The surface covered by this nanobody lay on the bacterial large ribosomal subunit protein uL10. It combined exposed strands with neighbouring loops and helices, offering nonpolar side chains, accessible backbone and several charged groups.

Target sequence: MDRAQKEKVVEELGQIFESSGVVVVAHYAGITVAQMQDLRAQMREVGGSVRVAKNRLAKIALAGKPSEKMGDLLTGMTVMAYSEDPVAAAKVADAYAKKNDKFVILGGAMGDTILDPAGVKTVAAMPSREELIAQIVSCIGAPASNIAGAIGAPASNIAGILSTLEEREAA

Starting nanobody sequence: QLQLVESGGGLVQAGGSMRLSCAASGSLSSYFQGWHRQAPGKQRELVAAIADDLTDYDDSVKGRFTISRDNTKNTVYLQMNSLKVEDTAVYYCARWVKEGGTGYPYWGQGTQVTVSS

Predicted starting complex, target first:
Amino acid sequence: MDRAQKEKVVEELGQIFESSGVVVVAHYAGITVAQMQDLRAQMREVGGSVRVAKNRLAKIALAGKPSEKMGDLLTGMTVMAYSEDPVAAAKVADAYAKKNDKFVILGGAMGDTILDPAGVKTVAAMPSREELIAQIVSCIGAPASNIAGAIGAPASNIAGILSTLEEREAA
Amino acid sequence: QLQLVESGGGLVQAGGSMRLSCAASGSLSSYFQGWHRQAPGKQRELVAAIADDLTDYDDSVKGRFTISRDNTKNTVYLQMNSLKVEDTAVYYCARWVKEGGTGYPYWGQGTQVTVSS
């Protein structure tokens, strides 16, 4: 890959990091081409994408961005799954990791919040934007929503993540 | 509990060779193992990694360093040849263990490698 191609990859990765609501980082060593295409198809179904890039180029693209510390997760043979929806890529990635033991989640990022592996599982358990809208629509003729019961993660983990997001938006 | 013990570090002349060893107490269920280094005032960086039969190396060490493993001894090795002063660092072995589809790193205590000119 020549310098012009590397600069284009860095620019593309920068745009991905700027526009994504969530990025999930995973090891993919031993995953076949067919398996990777299956993951790409599942990710596409939810408006997400999958990108394999050299770790050095991804770290360059992260420099100066809110998610810069996600670069610490880029060790070894890593792949990034991402979506504009803040949970969609995490849901697909978590489900895929349960079905394929060669796909191992390392963590991720939501804006300036770096997720450890437990954080990714917590985000994956949250309702997506489409799921929240569907829940609201289904409740139009019913009493107030009980959204708390739709989240499968421990309350302390959820409260920590939500508190961080609320503090950021209030600022 | 998974414990990692590094050995083989020390002082070596530039151009020399050294082999680091990392023995693990516990299962070989780790899916990803590697060596990292941290030079004074620098961030810890991946040097070499091994997953099953796949290997990966930082560009600064390609052709000079070789990672290998012996599953019967539950040990990972780093053969370092043509050592340079810039290779001076604390070398850590790491093993990534999978739990529920997510990976968690376990680190050794580190071994000092000093390359003198």
């Amino acid at each position: 890959m020549d310098r012009a191609q590397k600069e284009k990859v860095v620019e593309e990765l920068g745009q991905i990091f700027e526009s994504s609501g969530v990025v999930v980082v995973a090891h993919y060593a031993g995953i076949t081409v067919a398996q990777m295409q299956d993951l790409r198809a599942q990710m596409r179904e939810v408006g997400g994408s999958v990108r394999v890039a050299k770790n050095r180029l991804a770290k360059i693209a992260l420099a100066g961005k809110p998610s810069e510390k996600m670069g610490d997760l880029l060790t070894g043979m890593t792949v990034m799954a991402y979506s504009e929806d803040p949970v969609a890529a995490a849901k697909v990635a978590d489900a895929y990791a349960k079905k394929n033991d060669k796909f191992v989640i390392l963590g991720g990022a939501m804006g300036d919040t770096i997720l450890d592996p437990a954080g990714v599982k917590t985000v994956a358990a949250m309702p997506s934007r489409e799921e929240l809208i569907a829940q609201i629509v289904s409740c139009i003729g019913a009493p107030a929503s009980n959204i708390a019961g739709a989240i499968g993660a421990p309350a302390s983990n959820i409260a920590g993540i939500l508190s961080t997001l609320e503090e950021r938006e209030a600022a | 509990q998974l414990q990692l013990v590094e050995s083989g570090g020390g002082l070596v002349q530039a151009g020399g060779s050294m082999r680091l060893s990392c023995a693990a107490s516990g299962s070989l269920s780790s899916y990803f193992q590697g060596w990292h280094r941290q030079a004074p005032g620098k961030q810890r960086e991946l040097v070499a990694a091994i997953a099953d039969d796949l290997t990966d190396y930082d560009d600064s060490v390609k052709g000079r360093f070789t990672i290998s493993r012996d599953n019967t001894k539950n040990t990972v090795y780093l053969q370092m040849n043509s050592l340079k002063v810039e290779d001076t660092a604390v070398y850590y072995c790491a093993r990534w263990v999978k739990e529920g589809g997510t990976g968690y790193p376990y680190w050794g205590q580190g071994t000092q490698v000093t390359v003198s000119s």

Every structure and outcome here was computed by a structure prediction model, and binding was never measured. Residues are numbered sequentially along each chain, without an antibody numbering scheme.

In the starting model, all three of the binder's complementarity-determining regions (CDRs) reached the target. Binder Tyr31, Phe32 and Trp96 gathered around target His27, on a strand. CDR3 made backbone hydrogen bonds with target Ile105, also on a strand, and extended to Pro117 on a target helix, while aspartates in CDR2 paired with target Lys102 and Arg56. This design served as the running best at the outset.

## Round 1: p.Tyr104Leu

The CDR3 change p.Tyr104Leu was predicted to diminish binding. The tyrosine had rested against target Pro117, whereas the leucine variant could not be placed reliably. Aromatic rings often stack well on proline, so a branched side chain may have been a poor substitute.

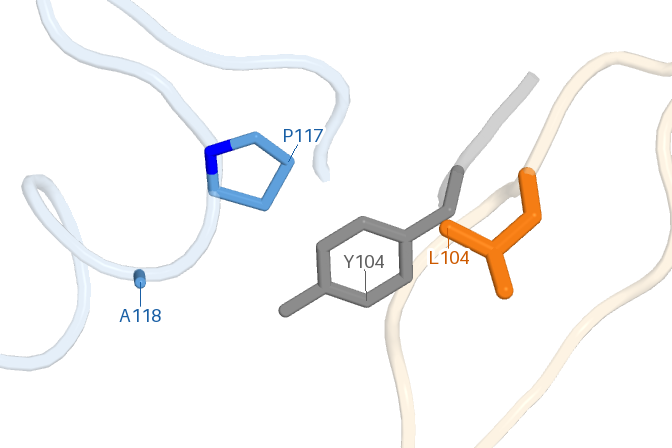
The p.Tyr104Leu change, with the old side chain in gray, the new one in orange, and target Pro117 and Ala118 in blue. These views use one predicted model apiece and draw its polar contacts as dashes; the text counts only contacts that most of the models share.

## Round 2: p.Gly100Asp

With p.Gly100Asp, also in CDR3, predicted binding was greatly reduced. The glycine backbone had formed a hydrogen bond with target Lys121, and the variant had no dependable bound structure. Glycine allows tight turns and takes little room, so aspartate may have strained or crowded the loop.

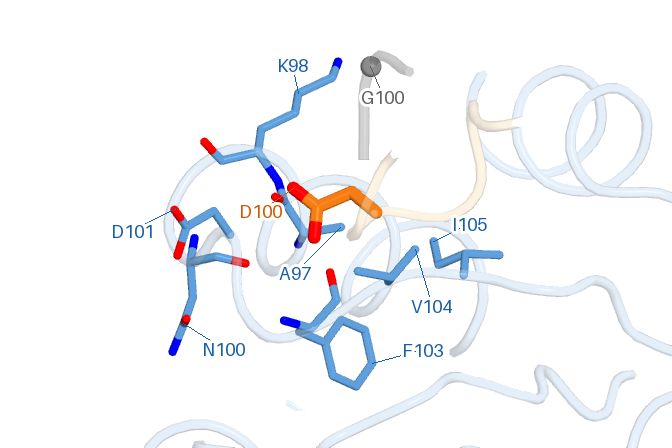
The p.Gly100Asp variant laid onto the earlier design's pose, with target residues including Ala97, Asp101, Phe103 and Ile105.

## Round 3: p.Lys98His

The p.Lys98His variant was far inferior by the score. This CDR3 lysine had lain against target Val104 and hydrogen-bonded to the backbone of Asp101, in a target loop. Histidine probably lacked the length and flexibility to do both jobs, although the new model was too uncertain to show this.

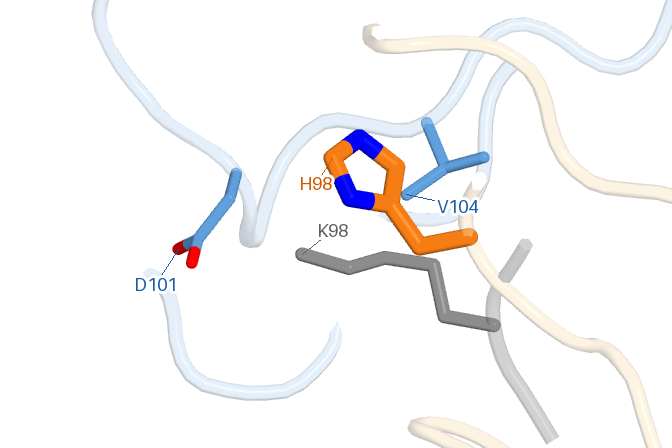
The p.Lys98His change with target Asp101 and Val104.

## Round 4: p.Trp96Asp

In CDR3, p.Trp96Asp was predicted to diminish binding sharply. Tryptophan had set its broad ring against target His27, and no convincing arrangement emerged with aspartate. A small, charged side chain would cover much less surface and be costly to shield from water.

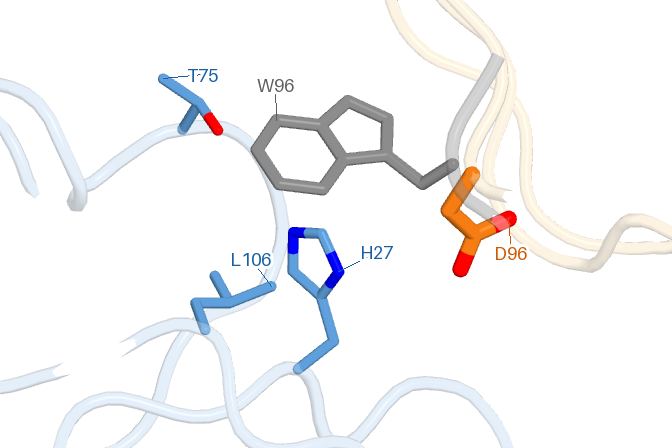
The p.Trp96Asp variant superimposed on the earlier design's pose, with target His27, Thr75 and Leu106.

## Round 5: p.Phe32Trp

After p.Phe32Trp in CDR1, predicted binding was reduced. Phenylalanine had contacted target His27 and the loop residue Gly76, but the variant's placement was uncertain. Since tryptophan kept the aromatic character, its larger size or different shape was a plausible cause.

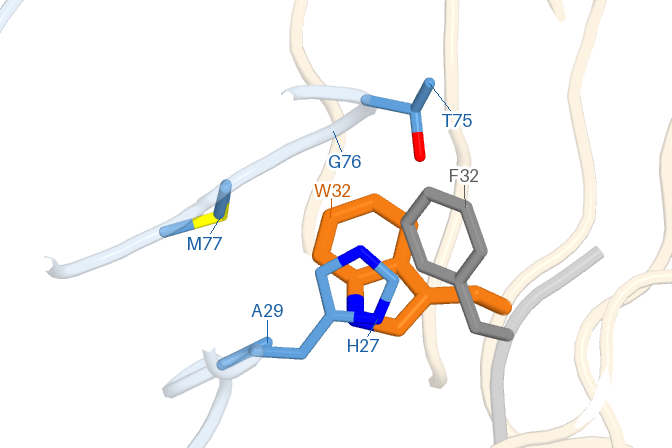
The p.Phe32Trp change with target His27, Ala29, Thr75, Gly76 and Met77.

## Round 6: p.Leu54Glu

The CDR2 change p.Leu54Glu left predicted binding essentially unchanged. Leucine had sat against target Ala29, while glutamate only grazed the target loop residues Ala29, Gly30 and Met77. Tolerance of both a charge and looser packing suggested that this position contributed little. The starting design remained the running best.

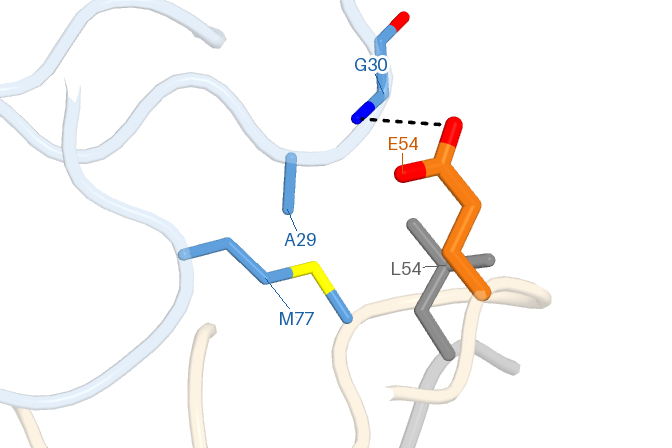
The p.Leu54Glu change with target Ala29, Gly30 and Met77.

## Round 7: p.Phe32Tyr

In CDR1, p.Phe32Tyr was predicted to boost binding, and it was carried forward in the new running best. Tyrosine kept the ring contacts with target His27 and Gly76 while adding a hydroxyl, which may have suited the polar backbone of the target loop.

Elsewhere, binder framework residue His36 came to rest on target Thr75, and binder Asp52 gained packing against target Lys102. Binder Thr102 lost contact with target Ile105. The gain could therefore have reflected a wider settling of the interface as well as the hydroxyl itself.

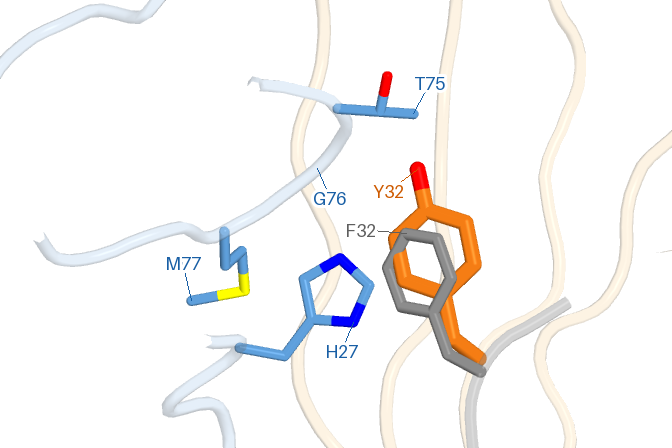
The p.Phe32Tyr change with target His27, Thr75, Gly76 and Met77.

## Round 8: p.Trp96Thr

The p.Trp96Thr variant was far inferior to the new running best by the score. The CDR3 tryptophan had by now been touching target Thr75 as well as His27, and its replacement left the binder without a reliable position. Neutral threonine fared badly just as aspartate had, pointing to loss of the large ring as the shared problem.

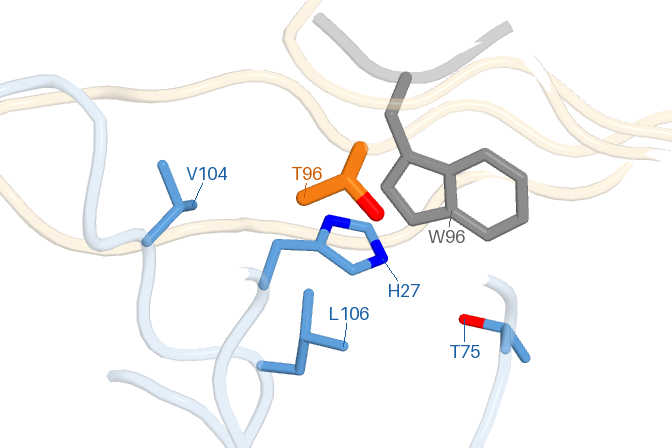
The p.Trp96Thr change with target His27, Thr75, Val104 and Leu106.

## Round 9: p.Tyr31Leu

With p.Tyr31Leu in CDR1, predicted binding was strongly reduced. Tyrosine had hydrogen-bonded to target His27 and lain against both His27 and Val104. The variant's contacts could not be read with confidence, but leucine offered neither a flat ring nor a hydroxyl, so hydrophobicity alone appeared insufficient.

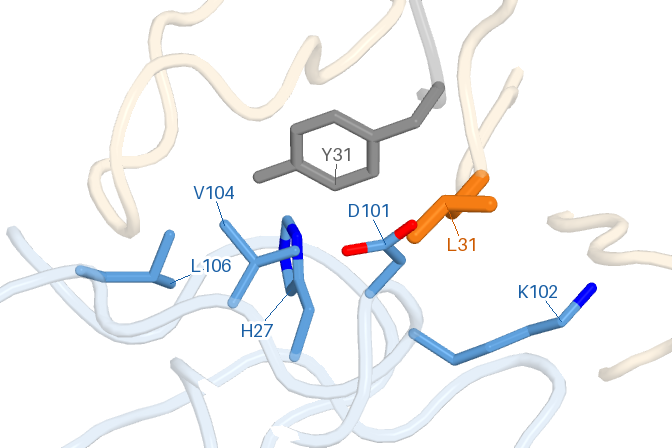
The p.Tyr31Leu change with target His27, Asp101, Lys102, Val104 and Leu106.

## Round 10: p.Asp52Phe

The CDR2 change p.Asp52Phe was predicted to diminish binding substantially. Aspartate had packed against Lys102, in a target loop, and formed a salt bridge with it. The variant yielded no trustworthy complex. Phenylalanine removed the complementary charge and added bulk, and either could have been responsible.

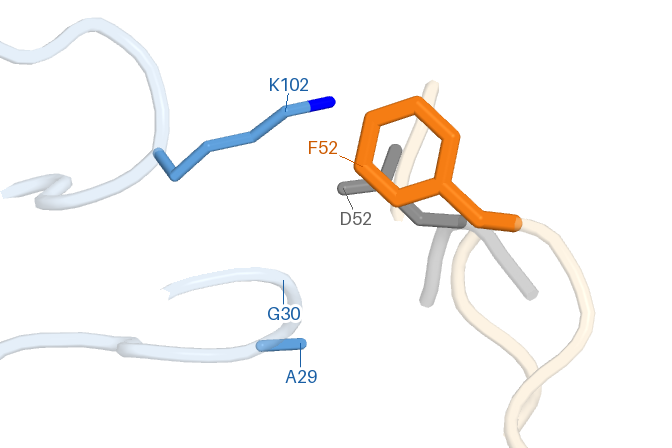
The p.Asp52Phe variant laid onto the earlier design's pose, with target Ala29, Gly30 and Lys102.

## Round 11: p.Tyr31Thr

In CDR1, p.Tyr31Thr gave a design that was much inferior by the score. Where tyrosine had engaged target His27 and Val104, the threonine model was too doubtful to interpret. Threonine also carries a hydroxyl, but much closer to the backbone. Together with the leucine result, this suggested that the site needed tyrosine's reach and ring surface.

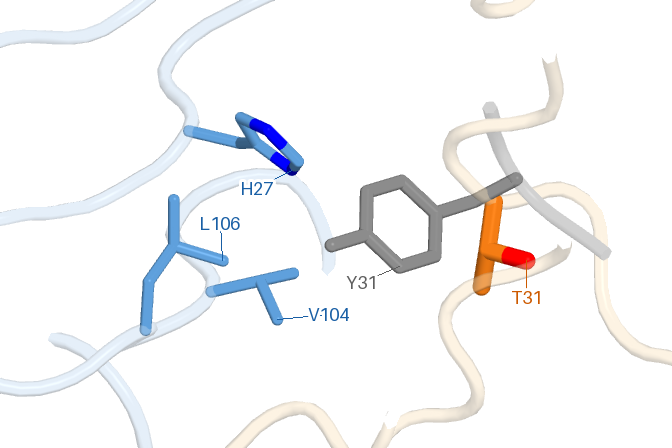
The p.Tyr31Thr change with target His27, Val104 and Leu106.

## Round 12: p.Tyr32Leu

Following p.Tyr32Leu in CDR1, predicted binding was greatly reduced. Leucine still met target His27 but lost tyrosine's contact with Gly76, and binder Asp52 no longer packed against target Lys102. Across the variants at position 32, a six-membered aromatic ring seemed to fit best, with leucine perhaps too short and tryptophan too bulky.

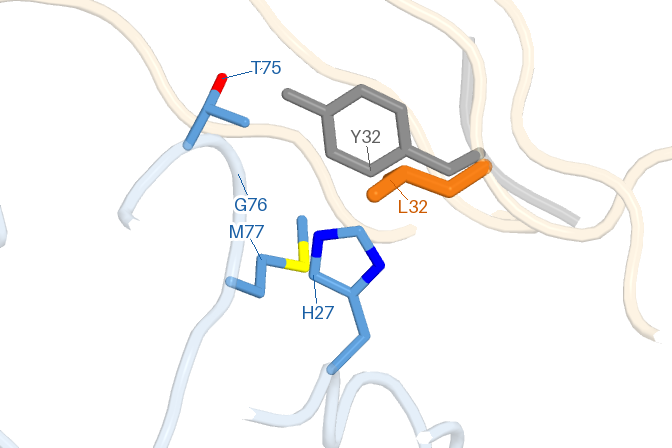
The p.Tyr32Leu change with target His27, Thr75, Gly76 and Met77.

## Round 13: p.Asp58Val

The p.Asp58Val change in CDR2 was predicted to diminish binding. Aspartate had formed a salt bridge with Arg56 on a target helix, whereas valine made no lasting contact with the target. Packing between binder Asp52 and target Lys102 also disappeared. The missing charge pair was the simplest explanation for the decline.

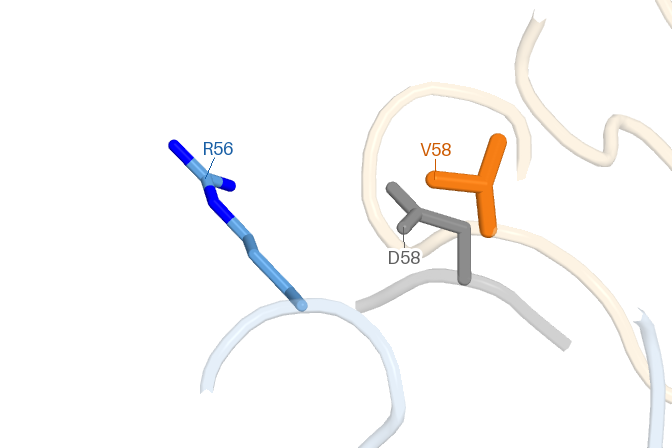
The p.Asp58Val change with target Arg56.

## Round 14: p.Thr102Leu

With p.Thr102Leu in CDR3, predicted binding was improved, and this variant became the running best. Threonine had been contacting only target Pro117, while leucine reached both Pro117 and Ile105. A longer, nonpolar side chain probably suited this hydrophobic patch between strand and helix. The backbone hydrogen bond from binder Gly100 to target Lys121 was lost, suggesting that the bond was dispensable here.

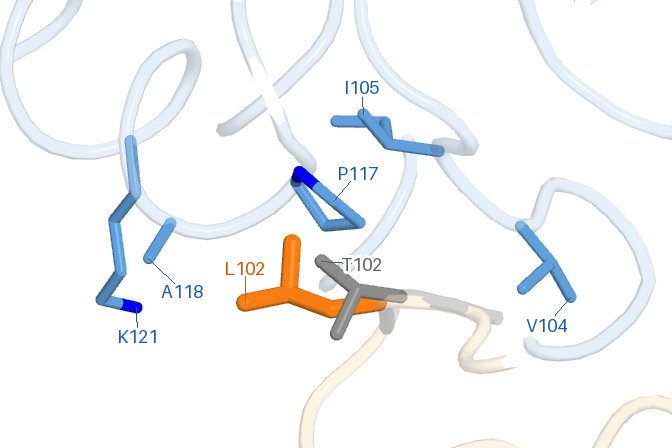
The p.Thr102Leu change with target Val104, Ile105, Pro117, Ala118 and Lys121.

## Round 15: p.Tyr104Lys

The CDR3 variant p.Tyr104Lys was far inferior by the score. Tyrosine had leaned on target Pro117, but lysine found no consistent partner. As with leucine at this position, the likely shortcoming was the absence of an aromatic face against the proline.

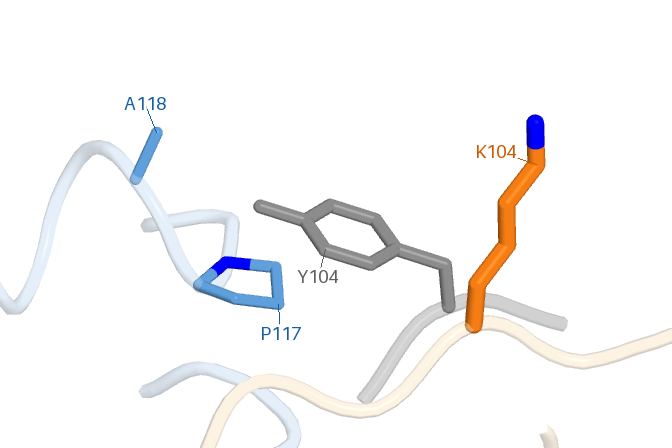
The p.Tyr104Lys change with target Pro117 and Ala118.

## What the predictions favored

The best design overall carried p.Phe32Tyr and p.Thr102Leu and was far superior to the start by the score. Its interface was predicted with moderate confidence.

Final nanobody sequence: QLQLVESGGGLVQAGGSMRLSCAASGSLSSYYQGWHRQAPGKQRELVAAIADDLTDYDDSVKGRFTISRDNTKNTVYLQMNSLKVEDTAVYYCARWVKEGGLGYPYWGQGTQVTVSS

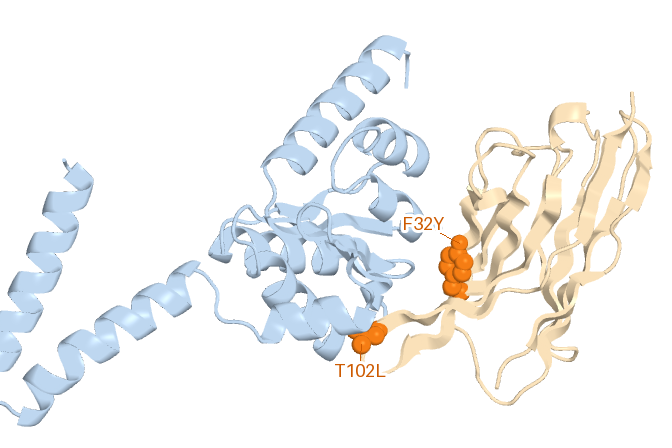
The whole final complex, with the target in pale blue, the binder in pale orange and the side chains that differ from the start as orange spheres.

The predictions favored an aromatic cluster around target His27, made of binder Tyr31, Tyr32 and Trp96. In the final model, Tyr32 also hydrogen-bonded to the backbone of target Gly76, a possible reason for its advantage over phenylalanine.

In CDR3, they favored nonpolar leucine at 102 against target Ile105 and Pro117, tyrosine at 104 against that proline, and glycine at 100. Lysine was preferred at binder position 98, where it formed a salt bridge with target Asp101 in the final model. Binder Gly101 and Gly103 hydrogen-bonded to the backbone of target Ile105, though neither was varied.

In CDR2, the predictions favored aspartates at 52 and 58, opposite target Lys102 and Arg56, while position 54 accepted either leucine or glutamate. They argued against replacing those aspartates with hydrophobic residues, trading the interface aromatics for nonaromatic side chains, or placing tryptophan at binder position 32, histidine at 98 or aspartate at 100.